Designing a nanobody against a phage homing endonuclease

How can a binder grip a surface that is both charged and aromatic? This site, on a homing endonuclease from an unclassified Caudoviricetes phage, lies mostly on strands and mixes lysines with phenylalanine, tyrosine and histidine rings. Covering a ring can be favorable, but stripping water from a lysine is costly unless a polar partner replaces it.

Target sequence: MQSHSDIKQFIYGGKAIFTLRSRKTSTRYTFKVKKKSDECFFVSYLVGPGHYEYIGTIMGRRGQRFFRTTSKSKVTMESTPVKAFKWSLDQFECGHLPADLEFFHEGRCAKCARPLTVPESIKTGFGPECAKSRYACN

Starting nanobody: QVQLVETGGGLVQPGGSLKLSCAASGSSFGLNDSGWYRQAPGKQRELVATMIGRSAIISEDSVKGRFTISRDNAKNTVYLQMNSLKPEDTAVYYCNAEFEGNDGVDYWGQGTQVTVSS

Backbone model:
Amino acid sequence: MQSHSDIKQFIYGGKAIFTLRSRKTSTRYTFKVKKKSDECFFVSYLVGPGHYEYIGTIMGRRGQRFFRTTSKSKVTMESTPVKAFKWSLDQFECGHLPADLEFFHEGRCAKCARPLTVPESIKTGFGPECAKSRYACN
Amino acid sequence: QVQLVETGGGLVQPGGSLKLSCAASGSSFGLNDSGWYRQAPGKQRELVATMIGRSAIISEDSVKGRFTISRDNAKNTVYLQMNSLKPEDTAVYYCNAEFEGNDGVDYWGQGTQVTVSS
Repeated sequence: MQSHSDIKQFIYGGKAIFTLRSRKTSTRYTFKVKKKSDECFFVSYLVGPGHYEYIGTIMGRRGQRFFRTTSKSKVTMESTPVKAFKWSLDQFECGHLPADLEFFHEGRCAKCARPLTVPESIKTGFGPECAKSRYACN
Repeated sequence: QVQLVETGGGLVQPGGSLKLSCAASGSSFGLNDSGWYRQAPGKQRELVATMIGRSAIISEDSVKGRFTISRDNAKNTVYLQMNSLKPEDTAVYYCNAEFEGNDGVDYWGQGTQVTVSS
């Protein structure tokens, strides 16, 4: 995935698991974005093997989505993974993929979270059946 | 073979209480995200309450103060205590759970009917 549009399609796919990494520092954080509705997505970050901690919620309509921590977050906007996520999402929503920001999926479909096993699906981030509906954000 | 089995549904009068249980089996890992959804006839399935990871609890506004989600990690069991039940709570209630070590993949129970009627 190499465009902000492809990245957003993945992030909003329903059950996205992905990693953001700096090309300059190699600092990386892994996130899980789970869809509740078209206007609400729950965001967690990986704090240990298989363990995610809720950090906040993506809100807003398509094309105007934004991330905020909520009263249920165990972290604040001062937390480094939270700042990295919010900054990255804001860049993607503004139509920009920063040159030093890398995006990787974790080998699972953005919609159903099942393992991706064929080269075309690994490239797109969606399994064959899920790829048919991934363009809902167009 | 992961299996989620809901129990505790039934017929209850308005104002009454029920406690739902969802027992998980067939996984060597503990529960991750887990919670309860419901589907009334002719409506889409909706979130009732969920526990994200081991700590964050998110409930829908319509059930806040009346429904409490909890879980017993030693038994891999999720509970929903439902108090002050209303006719509009009538639905099939479904357990949903993810397990540690299989991130993002979730499982559904077959559902238990809750009917609130005078």

Numbering runs sequentially along each chain, not by an antibody scheme. All structures, and all judgments of whether a mutation strengthens, weakens or preserves binding, are computed rather than measured.

At the start, the binder's D33 and E98 form salt bridges with target K32 and K34, its E60 with K36, and its D106 with K15. Binder L47 rests on target K36 and F42, while I52 and I58 cover target F42 and Y54. Each step mutates the running best, initially this design.

Step 1. Q: In the binder's CDR3 loop, E100 hydrogen-bonds to target H51 and lies against it. Does E100->D make this a better binder? A: No, it is predicted to be a worse one. The variant has no reliable placement on the target. Aspartate keeps the charge but is one carbon shorter, so length may matter here.

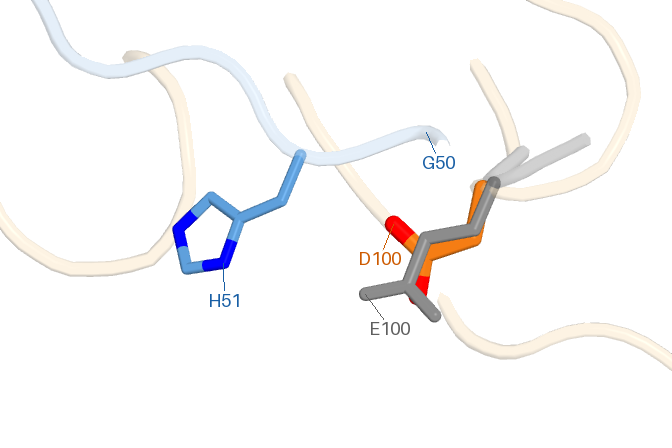
E100->D beside target G50 and H51, with the old side chain gray, the new one orange and target residues blue. In every panel, a dashed line is a polar contact in that particular model; the description keeps to bonds found in a majority of the models.

Step 2. Q: G104 in CDR3 grazes target K15, I17 and A113. Does G104->A improve recognition of the target? A: No, predicted recognition worsens. The modelled complex becomes too uncertain to read. Perhaps the loop, with its present sequence, cannot accommodate an extra methyl group.

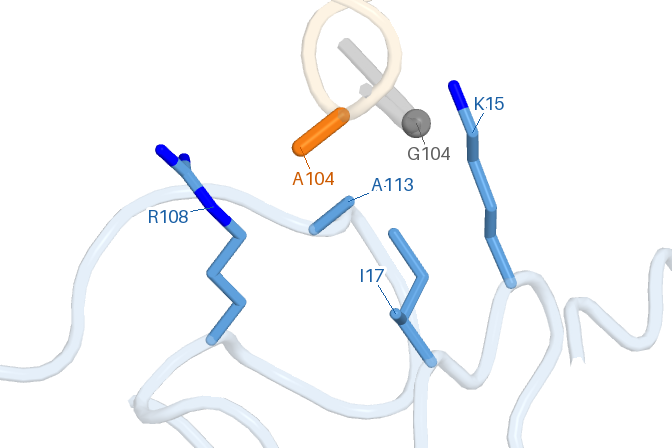
G104->A with target K15, I17, R108 and A113.

Step 3. Q: D103 in CDR3 leans on target Y52 and hydrogen-bonds to it. If the D103->S variant were built, would it beat the running best at binding? A: Probably not; they are predicted to be about even. Serine only brushes target I17, G50, Y52 and R108, which suggests that the aspartate's bond brings little net benefit. The starting design stays.

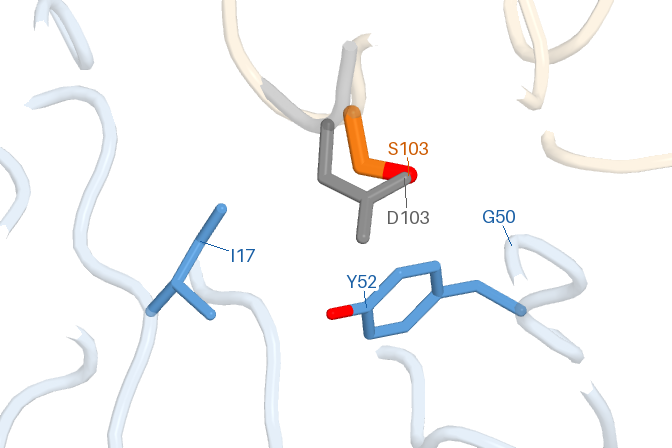
D103->S with target I17, G50 and Y52.

Step 4. Q: Does E100->R, reversing the charge of the CDR3 residue bonded to target H51, make this a better binder? A: No, predicted binding is much the same, and E100 stays. Arginine finds no lasting partner, and binder D103 loses its hydrogen bond to target Y52. Neither negative charge nor the H51 bond seems essential. Length may be why arginine is tolerated and aspartate is not, but the contacts do not explain it.

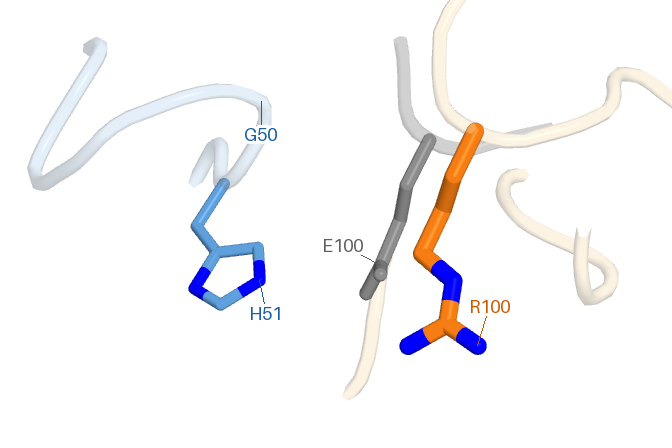
E100->R with target G50 and H51.

Step 5. Q: I52 in CDR2 covers target F42 and Y54; in CDR3, G101 skims target G50 and D103 bonds to Y52. Does I52->F/G101->W/D103->F improve recognition? A: No, computed recognition worsens sharply. No convincing bound arrangement emerges. The added rings may crowd the interface, though no single mutation can be blamed.

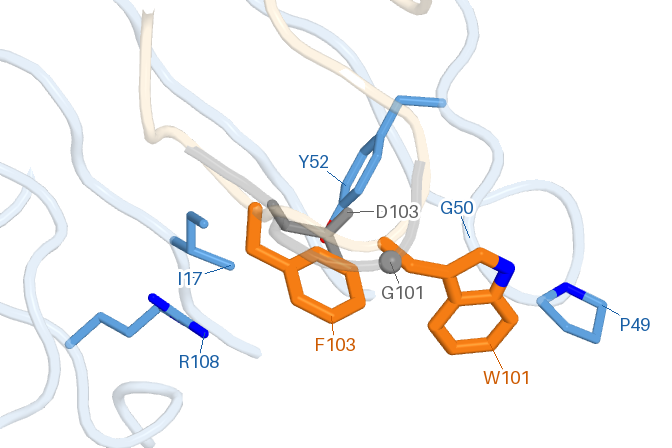
D103->F and G101->W with target I17, P49, G50, Y52 and R108.

Step 6. Q: I57 in CDR2 just reaches target K72, while binder E100 bonds to target H51 and G104 grazes K15, I17 and A113. If built, would I57->M/E100->D/G104->Y outbind the running best? A: Probably not; it is predicted to fall short. Its position on the target is unresolved. E100->D is unfavorable alone and may contribute, but the effects of the other mutations cannot be separated.

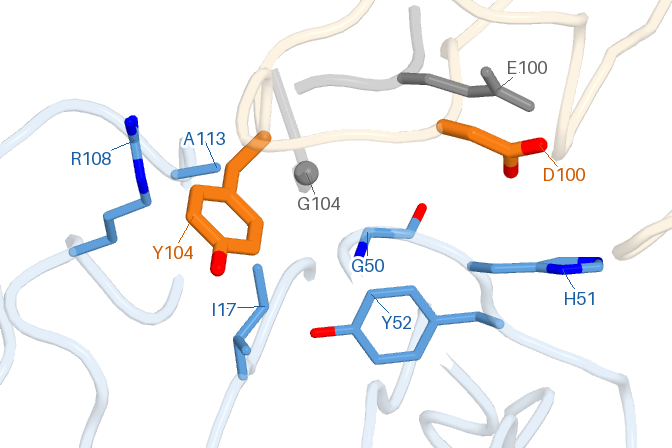
G104->Y and E100->D with target I17, G50, H51, Y52, R108 and A113.

Step 7. Q: Does D103->G, removing the CDR3 side chain that bonds to target Y52, make this a better binder? A: Yes, by prediction it does, and it becomes the running best. Glycine lightly touches target I17, R108 and A113. Nearby, binder N102 gains a backbone hydrogen bond to target R108, and V105 settles against target R114. Since serine brings no such benefit, the likely cause is a loop shape that glycine permits, beyond simple loss of charge.

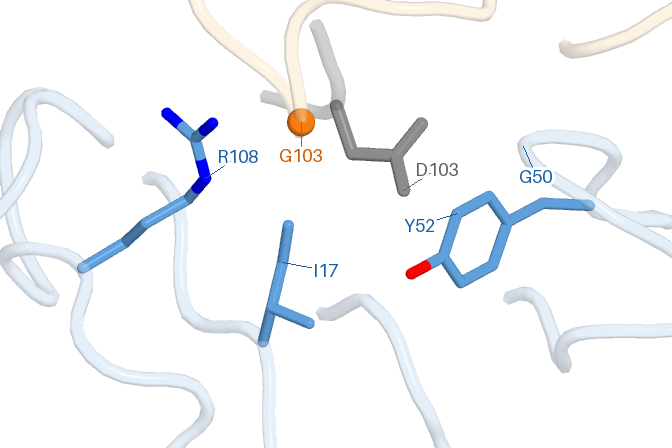
D103->G with target I17, G50, Y52 and R108.

Step 8. Q: D33 in CDR1 pairs with target K32 and K34; in CDR3, N102 has its backbone bond to target R108 and D106 pairs with K15. Does D33->E/N102->S/D106->F improve recognition? A: No, predicted recognition is far worse. The model yields no dependable complex. Removing one lysine partner and lengthening another plausibly disrupts the salt bridges, although each mutation's share is unknown.

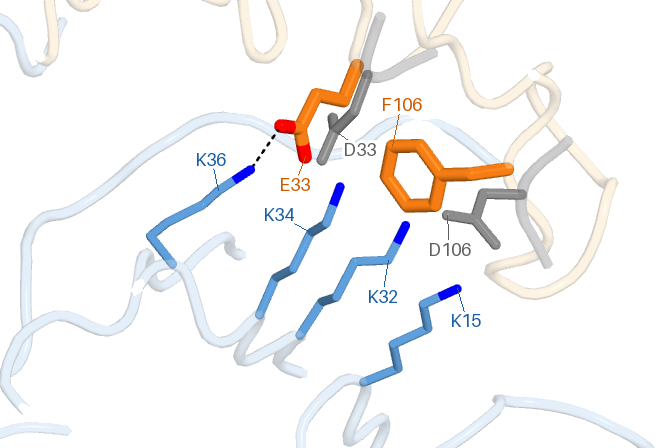
D33->E and D106->F with target K15, K32, K34 and K36.

Step 9. Q: G103 in CDR3 makes only glancing contact with target I17, R108 and A113. Would a G103->P variant beat the running best? A: Probably not; computed binding is about even, so glycine stays. Proline nestles against target I17 and Y52, and binder R54 gains a hydrogen bond to target H51. Binder N102 trades its backbone bond to R108 for another hydrogen bond to that residue, while V105 leaves R114. Because rigid proline matches glycine, a suitable turn may matter more than flexibility.

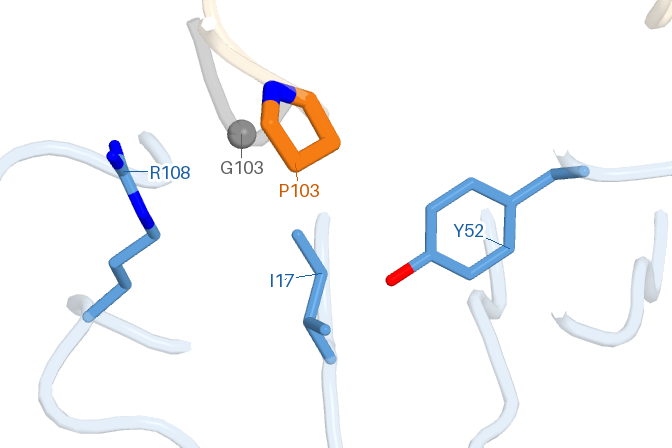
G103->P with target I17, Y52 and R108.

Step 10. Q: G104, now following G103 in CDR3, still grazes target K15, I17 and A113. Does G104->A make this a better binder? A: Yes, predicted binding improves, and A104 is carried forward. Alanine packs against target K15, I17 and K32, and the backbones of binder G101 and target G50 form a hydrogen bond, although the N102 and V105 contacts gained in step 7 disappear. The same mutation is unfavorable in step 2, and only residue 103 differs. Glycine there probably lets the loop position the methyl group usefully.

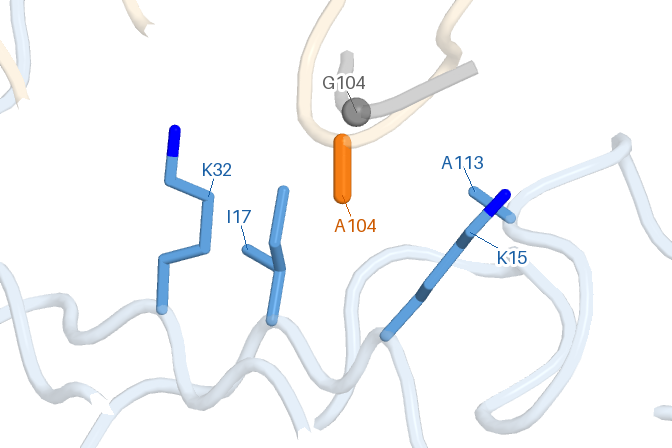
G104->A with target K15, I17, K32 and A113.

Step 11. Q: S55 in CDR2 has only faint contact with target K74. Does S55->F improve recognition? A: No, modelled recognition falls steeply. The nanobody cannot be placed with confidence, so contacts offer no explanation. A bulky, nonpolar ring may fit poorly in this loop or beside the target's lysine.

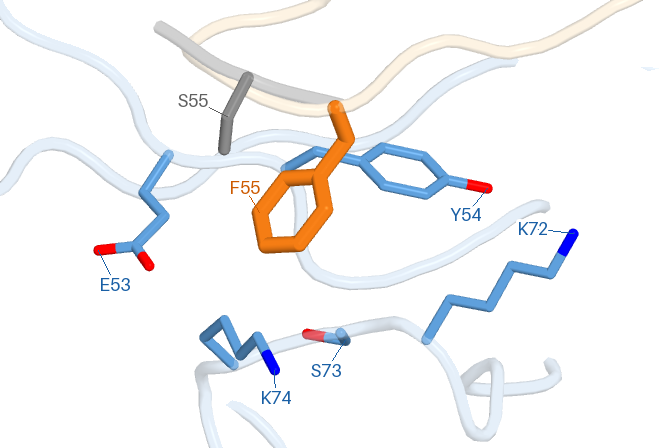
S55->F with target E53, Y54, K72, S73 and K74.

Step 12. Q: I58 in CDR2 lies against target F42 and Y54. If built, would I58->S bind better than the running best? A: Probably not; it is predicted to fall far short. Serine scarcely reaches target K36 and F42. Binder A104 moves from target K15 and I17 to R108, and E98 loses its packing against target K34. A small polar group probably cannot replace the hydrophobic support that steadies this binding arrangement.

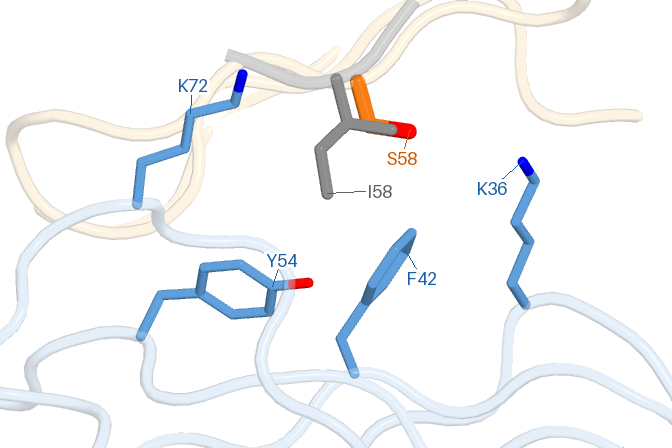
I58->S with target K36, F42, Y54 and K72.

Step 13. Q: N32 in CDR1 now only brushes target K32 and Y52, binder I58 covers target F42 and Y54, and G101 shares a backbone bond with target G50. Does N32->Y/I58->F/G101->Y make this a better binder? A: Yes, it is predicted to, and all three mutations are kept. The nanobody shifts on the target. Its Y32 rests on target Y52 and hydrogen-bonds to S44 and the Y54 backbone, Y101 lies against target G50 and H51, and F58 has no consistent contact. Binder D33 switches from target K32 to K36, the G103 backbone bonds to K32, T50 replaces L47 against F42, and R54 leaves H51. The new tyrosine contacts may outweigh the losses, but this step isolates no mutation.

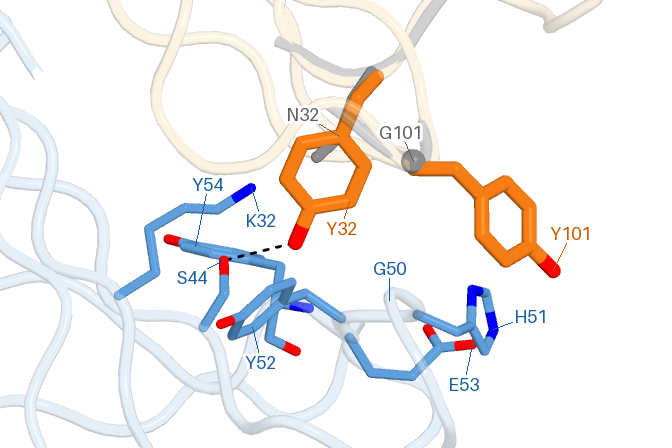
N32->Y and G101->Y, with the old binder laid onto the new pose, near target K32, S44, G50, H51, Y52 and Y54.

Step 14. Q: Y32 in CDR1 engages target S44, Y52 and the Y54 backbone. Does the reversion Y32->N improve recognition? A: No; predicted recognition is essentially unaffected, and Y32 stays. Asparagine merely skims target K32, G50, H51 and Y52, and the nanobody shifts again. Binder D33 returns from K36 to K32, R54 regains H51, and I57 gains a backbone hydrogen bond to target K72, while Y101 leaves G50 and H51. These alternative contacts may compensate, making Y32 dispensable despite its bonds.

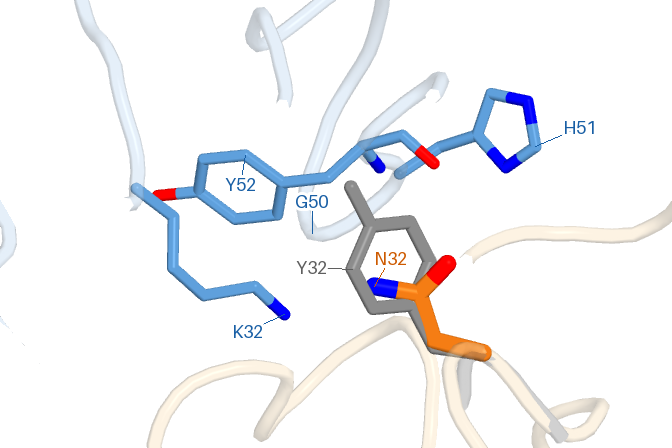
Y32->N, with the old binder laid onto the new pose, near target K32, G50, H51 and Y52.

Step 15. Q: Y101 in CDR3 rests on target G50 and H51. Would the reversion Y101->G beat the running best? A: Probably not; its computed binding falls short. Glycine retains only a light touch on G50. This isolates a benefit from Y101, whose ring probably helps by covering target surface, or perhaps by shaping the loop, since step 14 tolerates losing that packing.

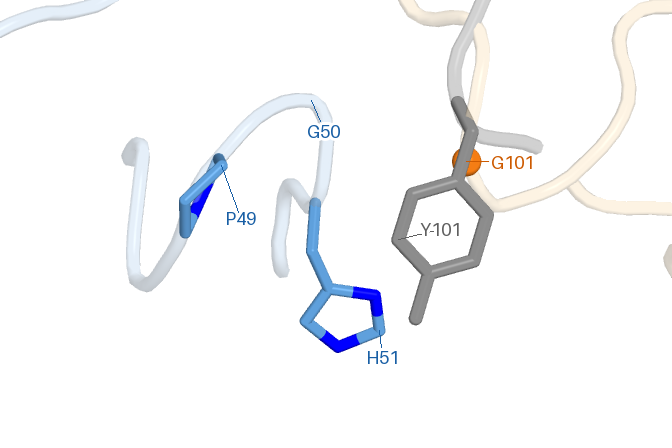
Y101->G with target P49, G50 and H51.

The overall best is the design from step 13, carrying N32->Y/I58->F/G101->Y/D103->G/G104->A. It is predicted to bind far better than the start, with moderate confidence in the modelled interface.

Final sequence: QVQLVETGGGLVQPGGSLKLSCAASGSSFGLYDSGWYRQAPGKQRELVATMIGRSAIFSEDSVKGRFTISRDNAKNTVYLQMNSLKPEDTAVYYCNAEFEYNGAVDYWGQGTQVTVSS

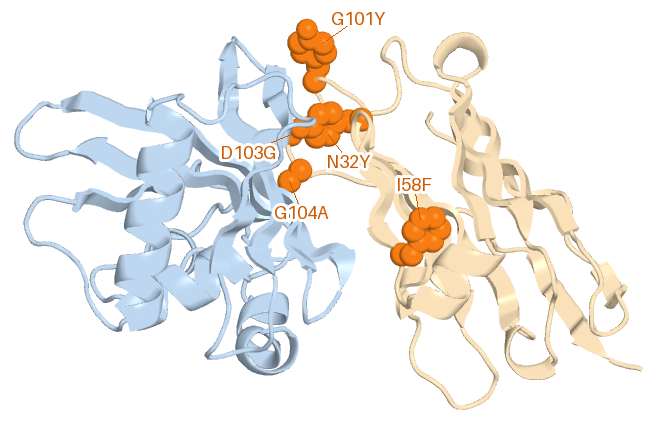
The whole final complex, with the target pale blue, the binder pale orange and side chains that differ from the start as orange spheres.

What does this target want from a binder? The predictions favor acids facing its lysines and hydrophobic side chains covering its rings. In the final model, binder D33 pairs with target K36, E98 with K32 and K34, and D106 with K15 and K34. Binder I52 covers target F42 and Y54, with T50 against F42 and L47 against K36. None of these binder positions is tested alone.

In CDR3, the predictions favor tyrosine at 101, a turn-compatible residue at 103 (glycine, or proline when tested beside G104), and alanine at 104 against target K15 and I17 when glycine precedes it. Binder position 32 accepts tyrosine or asparagine, and 100 accepts glutamate or arginine. Position 58 appears to prefer a large hydrophobic residue, although phenylalanine enters only alongside other mutations and makes no steady contact.

The predictions argue against aspartate at 100, A104 next to D103, phenylalanine at 55 and serine at 58. They also disfavor the combinations that load 52, 101 and 103 with rings at once or disturb the acids at 33 and 106.